User: The target is molybdopterin-binding protein.

Target sequence: MAHAQEAATPSTSLTVTGPTGKVLKVSPEDLKAMPHKSVEVFNEDSKAKETYTGVPLTELLKQVDAPTGEKLRGKLYLMGVIAEGTDHYRVLYSLAEVDSANHNGDVLVADQIDGKPIAADGAFKLVSTEEKRPARWVRNLTAITVKAVD

Starting minibinder: GSFSMSFRAKDYEKALKILEEMGLLKHAKLLKKLYKTYKDKGATFMLLDENIVVFYEKDGEVEIGRFELKDVQ

The two are predicted to dock like this:
Amino acid sequence: MAHAQEAATPSTSLTVTGPTGKVLKVSPEDLKAMPHKSVEVFNEDSKAKETYTGVPLTELLKQVDAPTGEKLRGKLYLMGVIAEGTDHYRVLYSLAEVDSANHNGDVLVADQIDGKPIAADGAFKLVSTEEKRPARWVRNLTAITVKAVD
Amino acid sequence: GSFSMSFRAKDYEKALKILEEMGLLKHAKLLKKLYKTYKDKGATFMLLDENIVVFYEKDGEVEIGRFELKDVQ
């Protein structure tokens, strides 16, 4: 509640850090130039259907040496993905949960809602079709980090 | 519902053949130019309807280049 009342700094870039320490920095213009997918979610806080449009998170993770698809197997299932907003709010996913080849649904780095820029939630928002709680999504998304969970 | 295609630099010849067979000649021409620049930088090429995005390695980081088809002669 108090978290939602204070203005977070709008996200203006996204830093993606892979398991080997490789770093990709994404501007809004960079994301806009990538292939987009649209997904519909039900937002239990607003009681409304929302259509988010964005880039599948795995398309960015591939660029920083994160295993995806058929490469994600065995011991690699013990890898996680930490998503962070500009207000330092953080959510943990397993790596498999964000990969549609390994898990139902889609996880996007969204830059549009209902055909419009996500202005109030910054340039980037993490949205998942398989999460019931909007608290599992990350507005003003500014960092994604892939780590082994040991 | 748009065209997209991604591949590593090592798959350049296969990708180029597919583009030419599909009649995507502007993509093929732009890809040839970009390949010359990025082939030795660990590049991934991401092709869309009107542009190509290149992910490449520079000084231990991944950089992004954006290139529009409309700029191809």

Advisor: All structures and binding outcomes here are computed predictions, not measurements.

User: In the first trial, what do the binder changes Asn51→Met and Glu61→Phe do?

Advisor: Computed binding goes down. Met51 rests against target Ala33 but gives up asparagine's hydrogen bond to its backbone. Phe61 lies against target Val23, which glutamate only grazes. Meanwhile, binder Leu48 loses target Met34, and binder Val53 and Arg66 lose Ala33. These losses may outweigh the new packing, and the start remains the parent sequence.

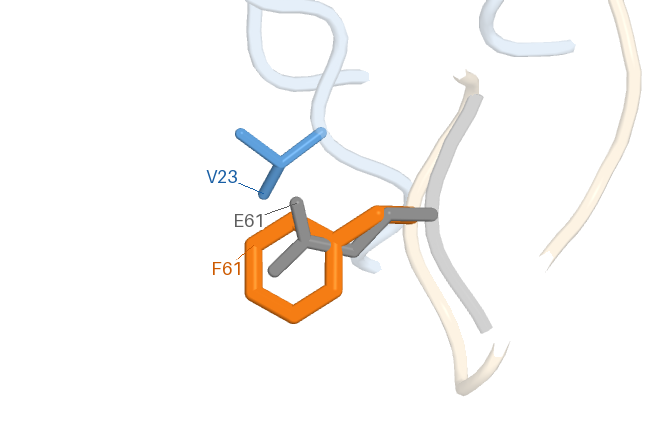
Glu61→Phe beside target Val23, with the old side chain gray, the new one orange and the target blue. Dashes in these pictures mark polar contacts in a single prediction; the discussion ignores those that don't recur across predictions.

User: What about Leu48→Met and Gly60→Tyr?

Advisor: Computed binding drops sharply. In the parent sequence, Leu48 sits against target Met34 and Pro35, while Gly60 brushes target Lys22. With both loop residues changed, the binder cannot be placed reliably, so the cause is unclear.

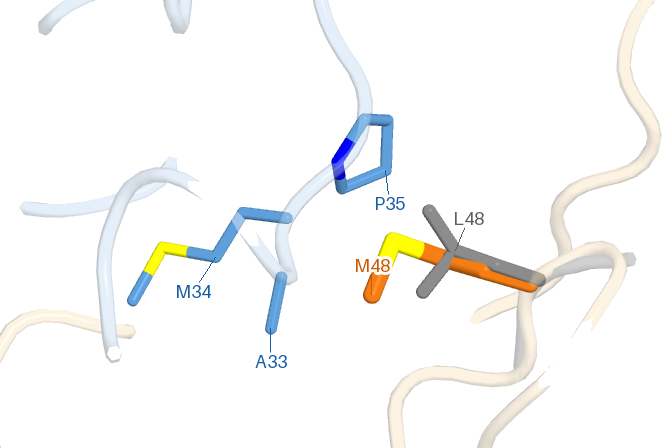
Leu48→Met overlaid on the parent's pose, near target Ala33, Met34 and Pro35.

User: And Leu48→Thr with Phe55→Pro?

Advisor: Computed binding goes up, and this becomes the parent sequence. Thr48 keeps target Pro35 but releases Met34. In strand 3, Pro55 keeps target Gln63 without phenylalanine's reach to Leu24 and Met34. Binder Val53 now meets Met34, and Asn51 trades its hydrogen bond for packing against target Ala33.

Smaller side chains may let the sheet settle differently, but the contacts don't readily explain the gain: binder Ile64 loses target Val26, and binder Glu57 nears the target's like-charged Asp65.

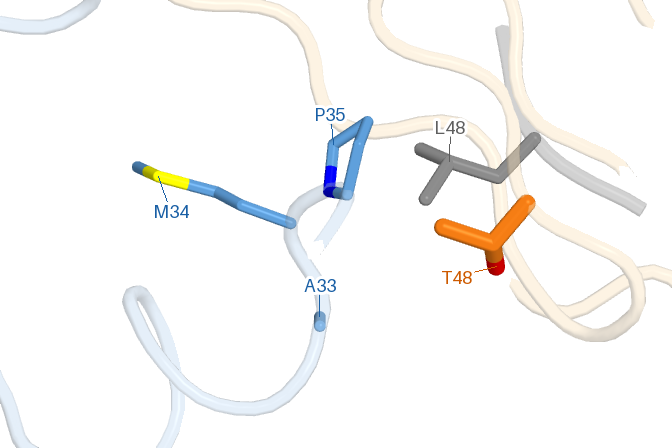
Leu48→Thr beside target Ala33, Met34 and Pro35.

User: How do Glu57→Tyr, Ile64→Thr and Arg66→Phe fare?

Advisor: They send computed binding far down, leaving no dependable pose. In the parent sequence, Glu57 in strand 3 and Arg66 in strand 4 form salt bridges with target Lys22 and Asp30, respectively, while Ile64 lies against target Leu24 and Asp30. Uncharged rings cannot replace those bridges, and threonine offers leucine less nonpolar surface.

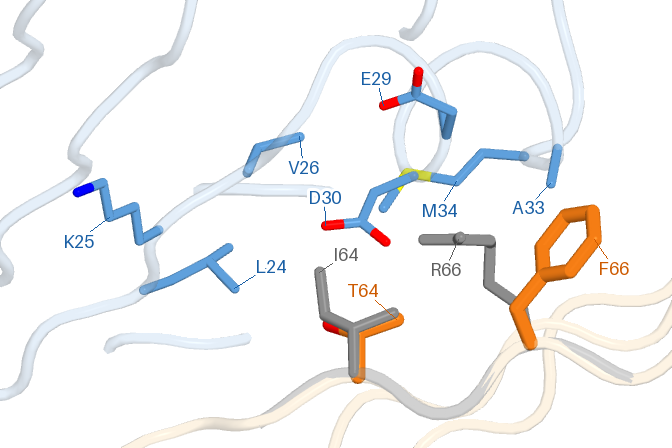
Arg66→Phe and Ile64→Thr overlaid on the parent's pose, near target Leu24, Glu29 and Asp30.

User: What happens with Arg8→His, Glu57→Gly and Ile64→Gln?

Advisor: Computed binding falls steeply, and the binder's placement is uncertain. Arg8 in strand 1 only skims target Lys62 and Gln63, so likelier causes are removing the bridge to target Lys22 and putting a polar amide beside Leu24.

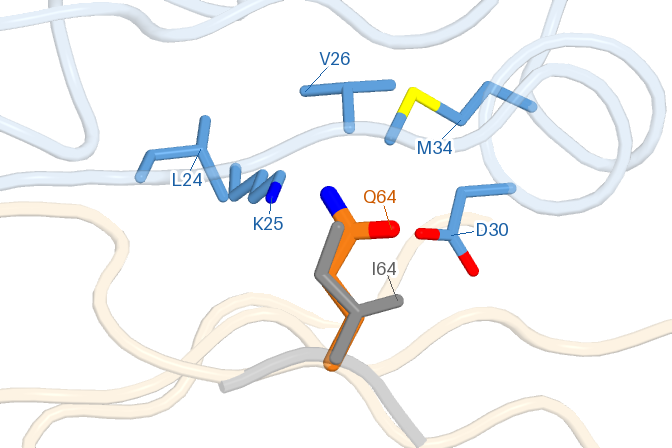
Ile64→Gln overlaid on the parent's pose, near target Leu24, Val26 and Asp30.

User: What about Met22→Arg and His27→Ala?

Advisor: Computed binding holds about level, and the parent sequence stays. Both positions lie in binder helices, with no lasting target contact before or after.

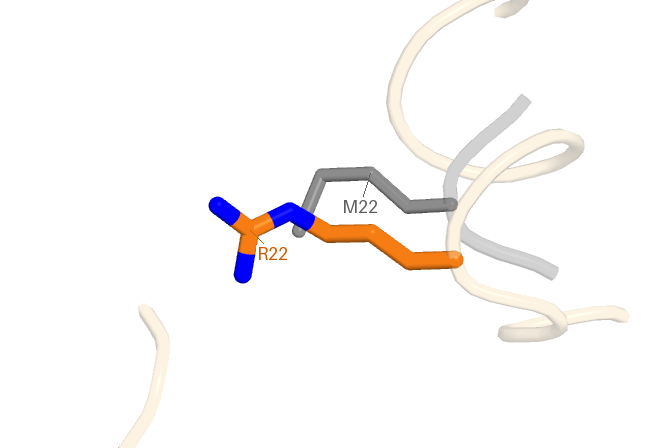
Met22→Arg, with no target residue close enough to draw.

User: And Pro55→Gln, Glu57→Trp and Arg66→His?

Advisor: Computed binding goes down a long way, with no trustworthy pose. Pro55's contact with target Gln63 may be disturbed, and neither tryptophan nor mostly neutral histidine supplies the charges that pair with target Lys22 and Asp30.

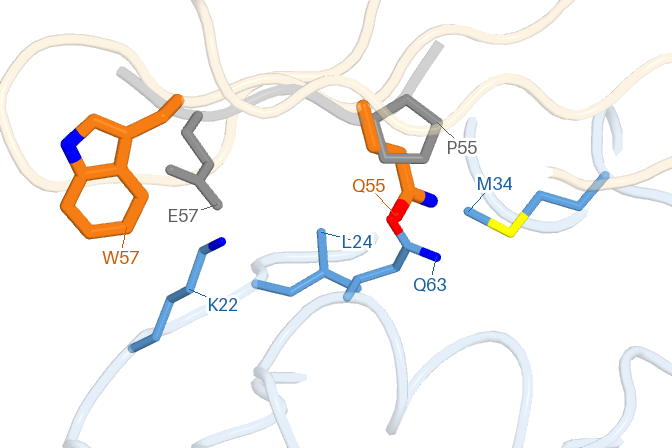
Pro55→Gln and Glu57→Trp near target Lys22, Leu24, Met34 and Gln63.

User: What comes of Met46→Arg, Glu61→Asp and Arg66→Lys?

Advisor: A large fall in computed binding, without a settled pose. Met46 in strand 2 covers target Met34 and Pro35, a nonpolar patch probably ill suited to arginine. The other changes keep their charges but shorten the reach toward target Val23 and Asp30, so they may contribute.

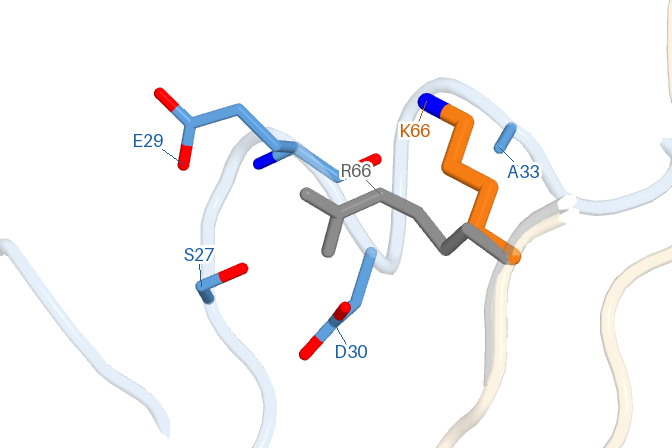
Arg66→Lys overlaid on the parent's pose, near target Glu29, Asp30 and Ala33.

User: How about Lys10→Ser and Thr37→Lys?

Advisor: Computed binding is essentially unchanged, and neither is kept. Binder positions 10, in a loop, and 37, in helix 2, make no steady contact with the target in either version.

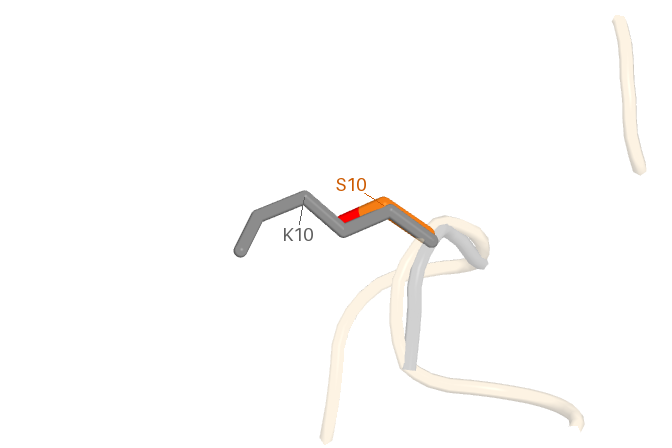
Lys10→Ser, with no target residue near enough to show.

User: What do Met46→Leu, Thr48→Tyr and Glu57→Leu do?

Advisor: Computed binding plunges, and the new contacts cannot be read reliably. Met46 and Thr48 both touch target Pro35, where a branched leucine or bulky tyrosine may fit poorly. Leu57 also removes the charge facing target Lys22.

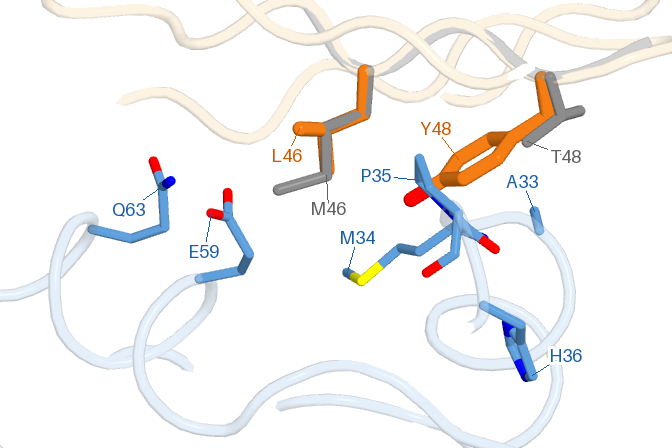
Met46→Leu and Thr48→Tyr overlaid on the parent's pose, near target Met34 and Pro35.

User: And Arg8→Leu, Thr48→Ile and Ile64→Ala?

Advisor: These take computed binding far down, with no clear placement. Alanine probably cannot fill Ile64's space against target Leu24, though the changes at position 48, beside target Pro35, and position 8, near target Lys62, could share responsibility.

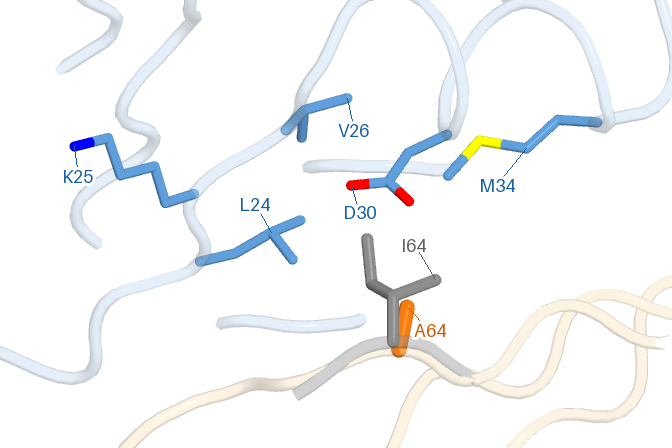
Ile64→Ala overlaid on the parent's pose, near target Leu24, Val26 and Asp30.

User: What about the trial of Glu57→Tyr, Gly60→Leu and Arg66→Met?

Advisor: Computed binding goes down heavily, and the pose is unresolved. Target Lys22 and Asp30 lose their charged partners, a plausible cause, while replacing glycine may also strain the binder's loop.

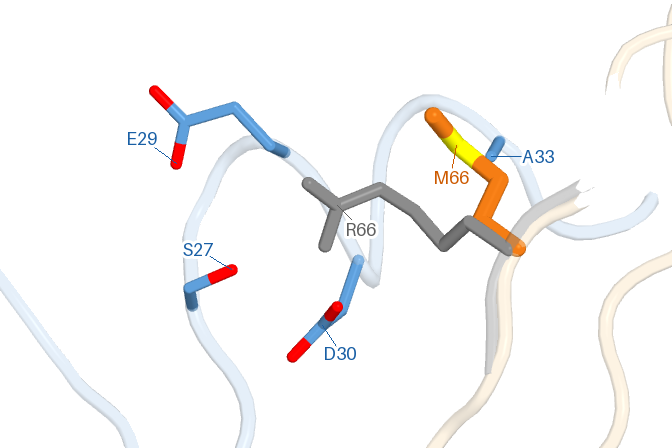
Arg66→Met overlaid on the parent's pose, near target Glu29, Asp30 and Ala33.

User: How do Ser6→Gln and Val53→Gln fare?

Advisor: Computed binding sinks far below that of the parent sequence, with no reliable pose. Ser6 in strand 1 hardly reaches target Glu59, whereas Val53 in strand 3 nestles against target Ala33 and Met34. A longer, polar side chain may disrupt that nonpolar fit.

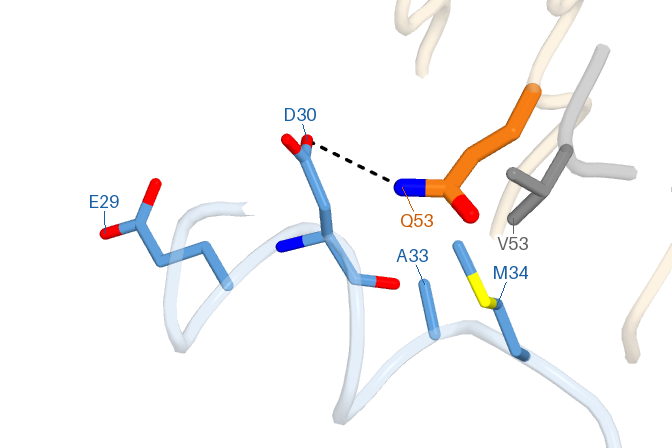
Val53→Gln near target Asp30, Ala33 and Met34.

User: And Ser6→Gly with Met46→Phe?

Advisor: Computed binding drops greatly. Gly6 loses serine's faint contact with target Glu59, while Phe46 keeps target Met34 and Pro35 and adds Glu59. The contacts don't explain so large a fall; glycine may loosen the strand, or the rigid ring may fit less well.

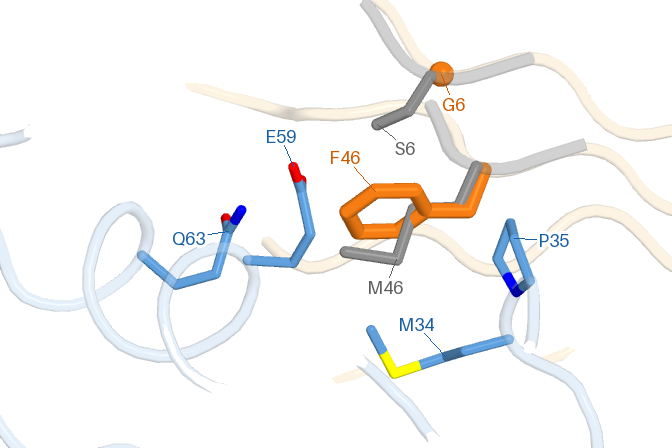
Met46→Phe and Ser6→Gly near target Met34, Pro35, Glu59 and Gln63.

User: What happens with Ser6→Ile, Met22→Arg and Asn51→Tyr?

Advisor: Computed binding goes up, and all three enter the parent sequence. Ile6 presses against target Pro35 and Glu59, where serine only grazes the latter. Tyr51 still meets target Ala33, and Arg22 stays off the interface. Binder Glu61 gains a hydrogen bond to the backbone of target Val23, and binder Arg66 gains contact with Ala33. Isoleucine suits a strand and plausibly extends the nonpolar cover over Pro35, but its effect is not isolated.

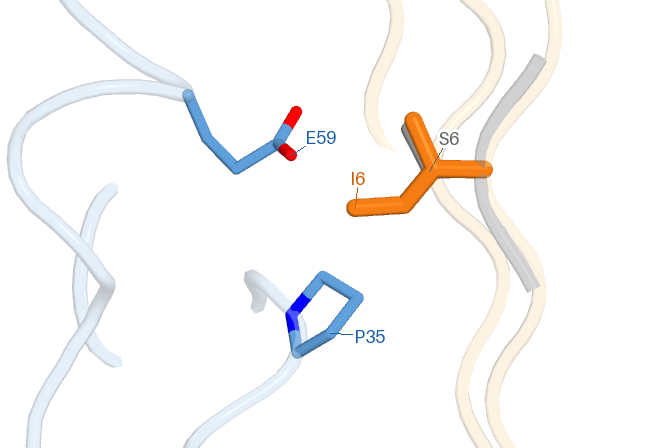
Ser6→Ile beside target Pro35 and Glu59.

User: What about Met46→Leu and Ile64→Lys?

Advisor: Computed binding goes down steeply, leaving the pose in doubt. Lysine would bring a charge beside target Leu24, which nearby Asp30 may not offset, and leucine may not match methionine's flexible fit over target Met34 and Pro35.

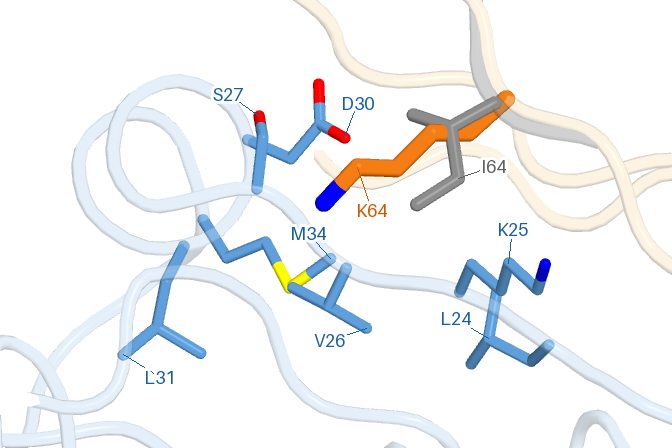
Ile64→Lys overlaid on the parent's pose, near target Leu24, Val26 and Asp30.

User: And Thr44→Leu, Thr48→Leu and Glu61→Tyr?

Advisor: Computed binding falls a long way, with no convincing placement. Leucine cannot make the hydrogen bond from Thr44, in strand 2, to target Gln63, and tyrosine may forfeit Glu61's bond to target Val23. Leu48 fits against target Pro35 in the starting design, so it seems a less likely cause.

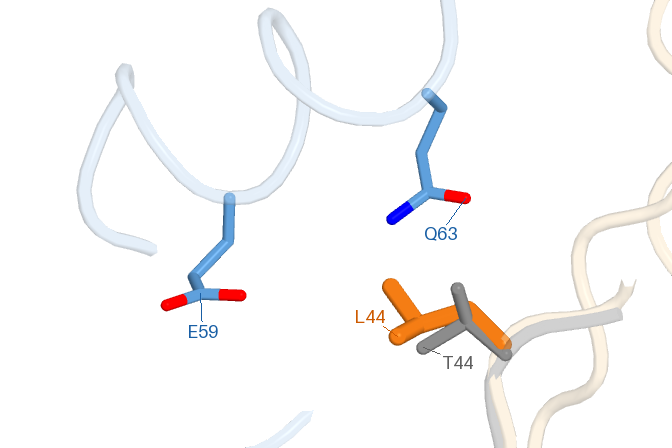
Thr44→Leu overlaid on the parent's pose, near target Glu59 and Gln63.

User: What do Thr48→Met and Arg66→Lys do?

Advisor: Computed binding goes down. Met48 reaches target Met34 as well as Pro35, but Lys66 loses arginine's bridge to target Asp30 and its packing against Glu29 and Ala33. Elsewhere, binder Tyr51 gains a hydrogen bond to the target's backbone, binder Glu61 loses its own, and binder Val53 leaves Met34. Positive charge alone seems insufficient at position 66, though either change could be responsible.

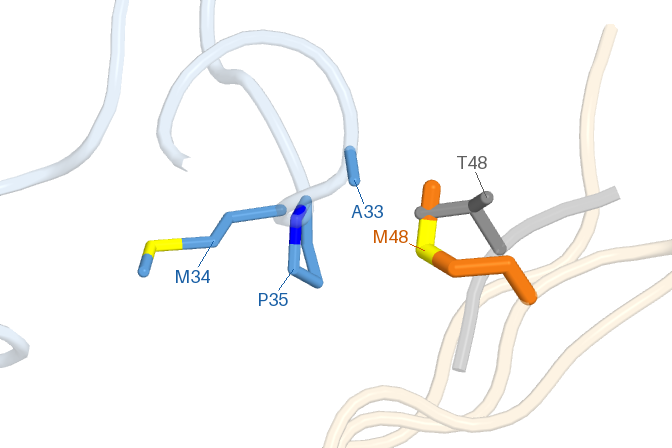
Thr48→Met beside target Ala33, Met34 and Pro35.

User: Which design is best overall, and what does this target want?

Advisor: The best carries Ser6→Ile, Met22→Arg, Leu48→Thr, Asn51→Tyr and Phe55→Pro. Its computed binding is far above the start's, and its interface is confidently predicted.

Final sequence: GSFSMIFRAKDYEKALKILEERGLLKHAKLLKKLYKTYKDKGATFMLTDEYIVVPYEKDGEVEIGRFELKDVQ

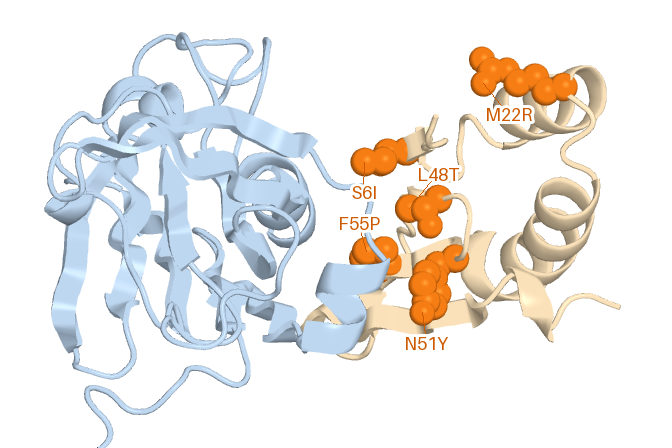
The final complex, with the target pale blue, the binder pale orange and side chains that differ from the start as orange spheres.

The predictions favor a binder sheet with a nonpolar center: Ile6, Met46 and Val53 over the target's Ala33, Met34 and Pro35 patch, and Val62 and Ile64 against target Leu24. Compact Thr48 and Pro55 are favored as a pair. Around that center, they favor salt bridges from Glu57 to target Lys22 and from Arg66 to target Asp30. Hydrogen bonds link Thr44 to target Gln63, and Glu61 and the Val62 backbone to the backbone of target Val23.

They disfavor removing those salt bridges, polar residues at binder positions 53 and 64, shrinking Ile64, and replacing Met46 with a charged, branched or aromatic side chain. Because every trial combines changes, these preferences are inferences about each position.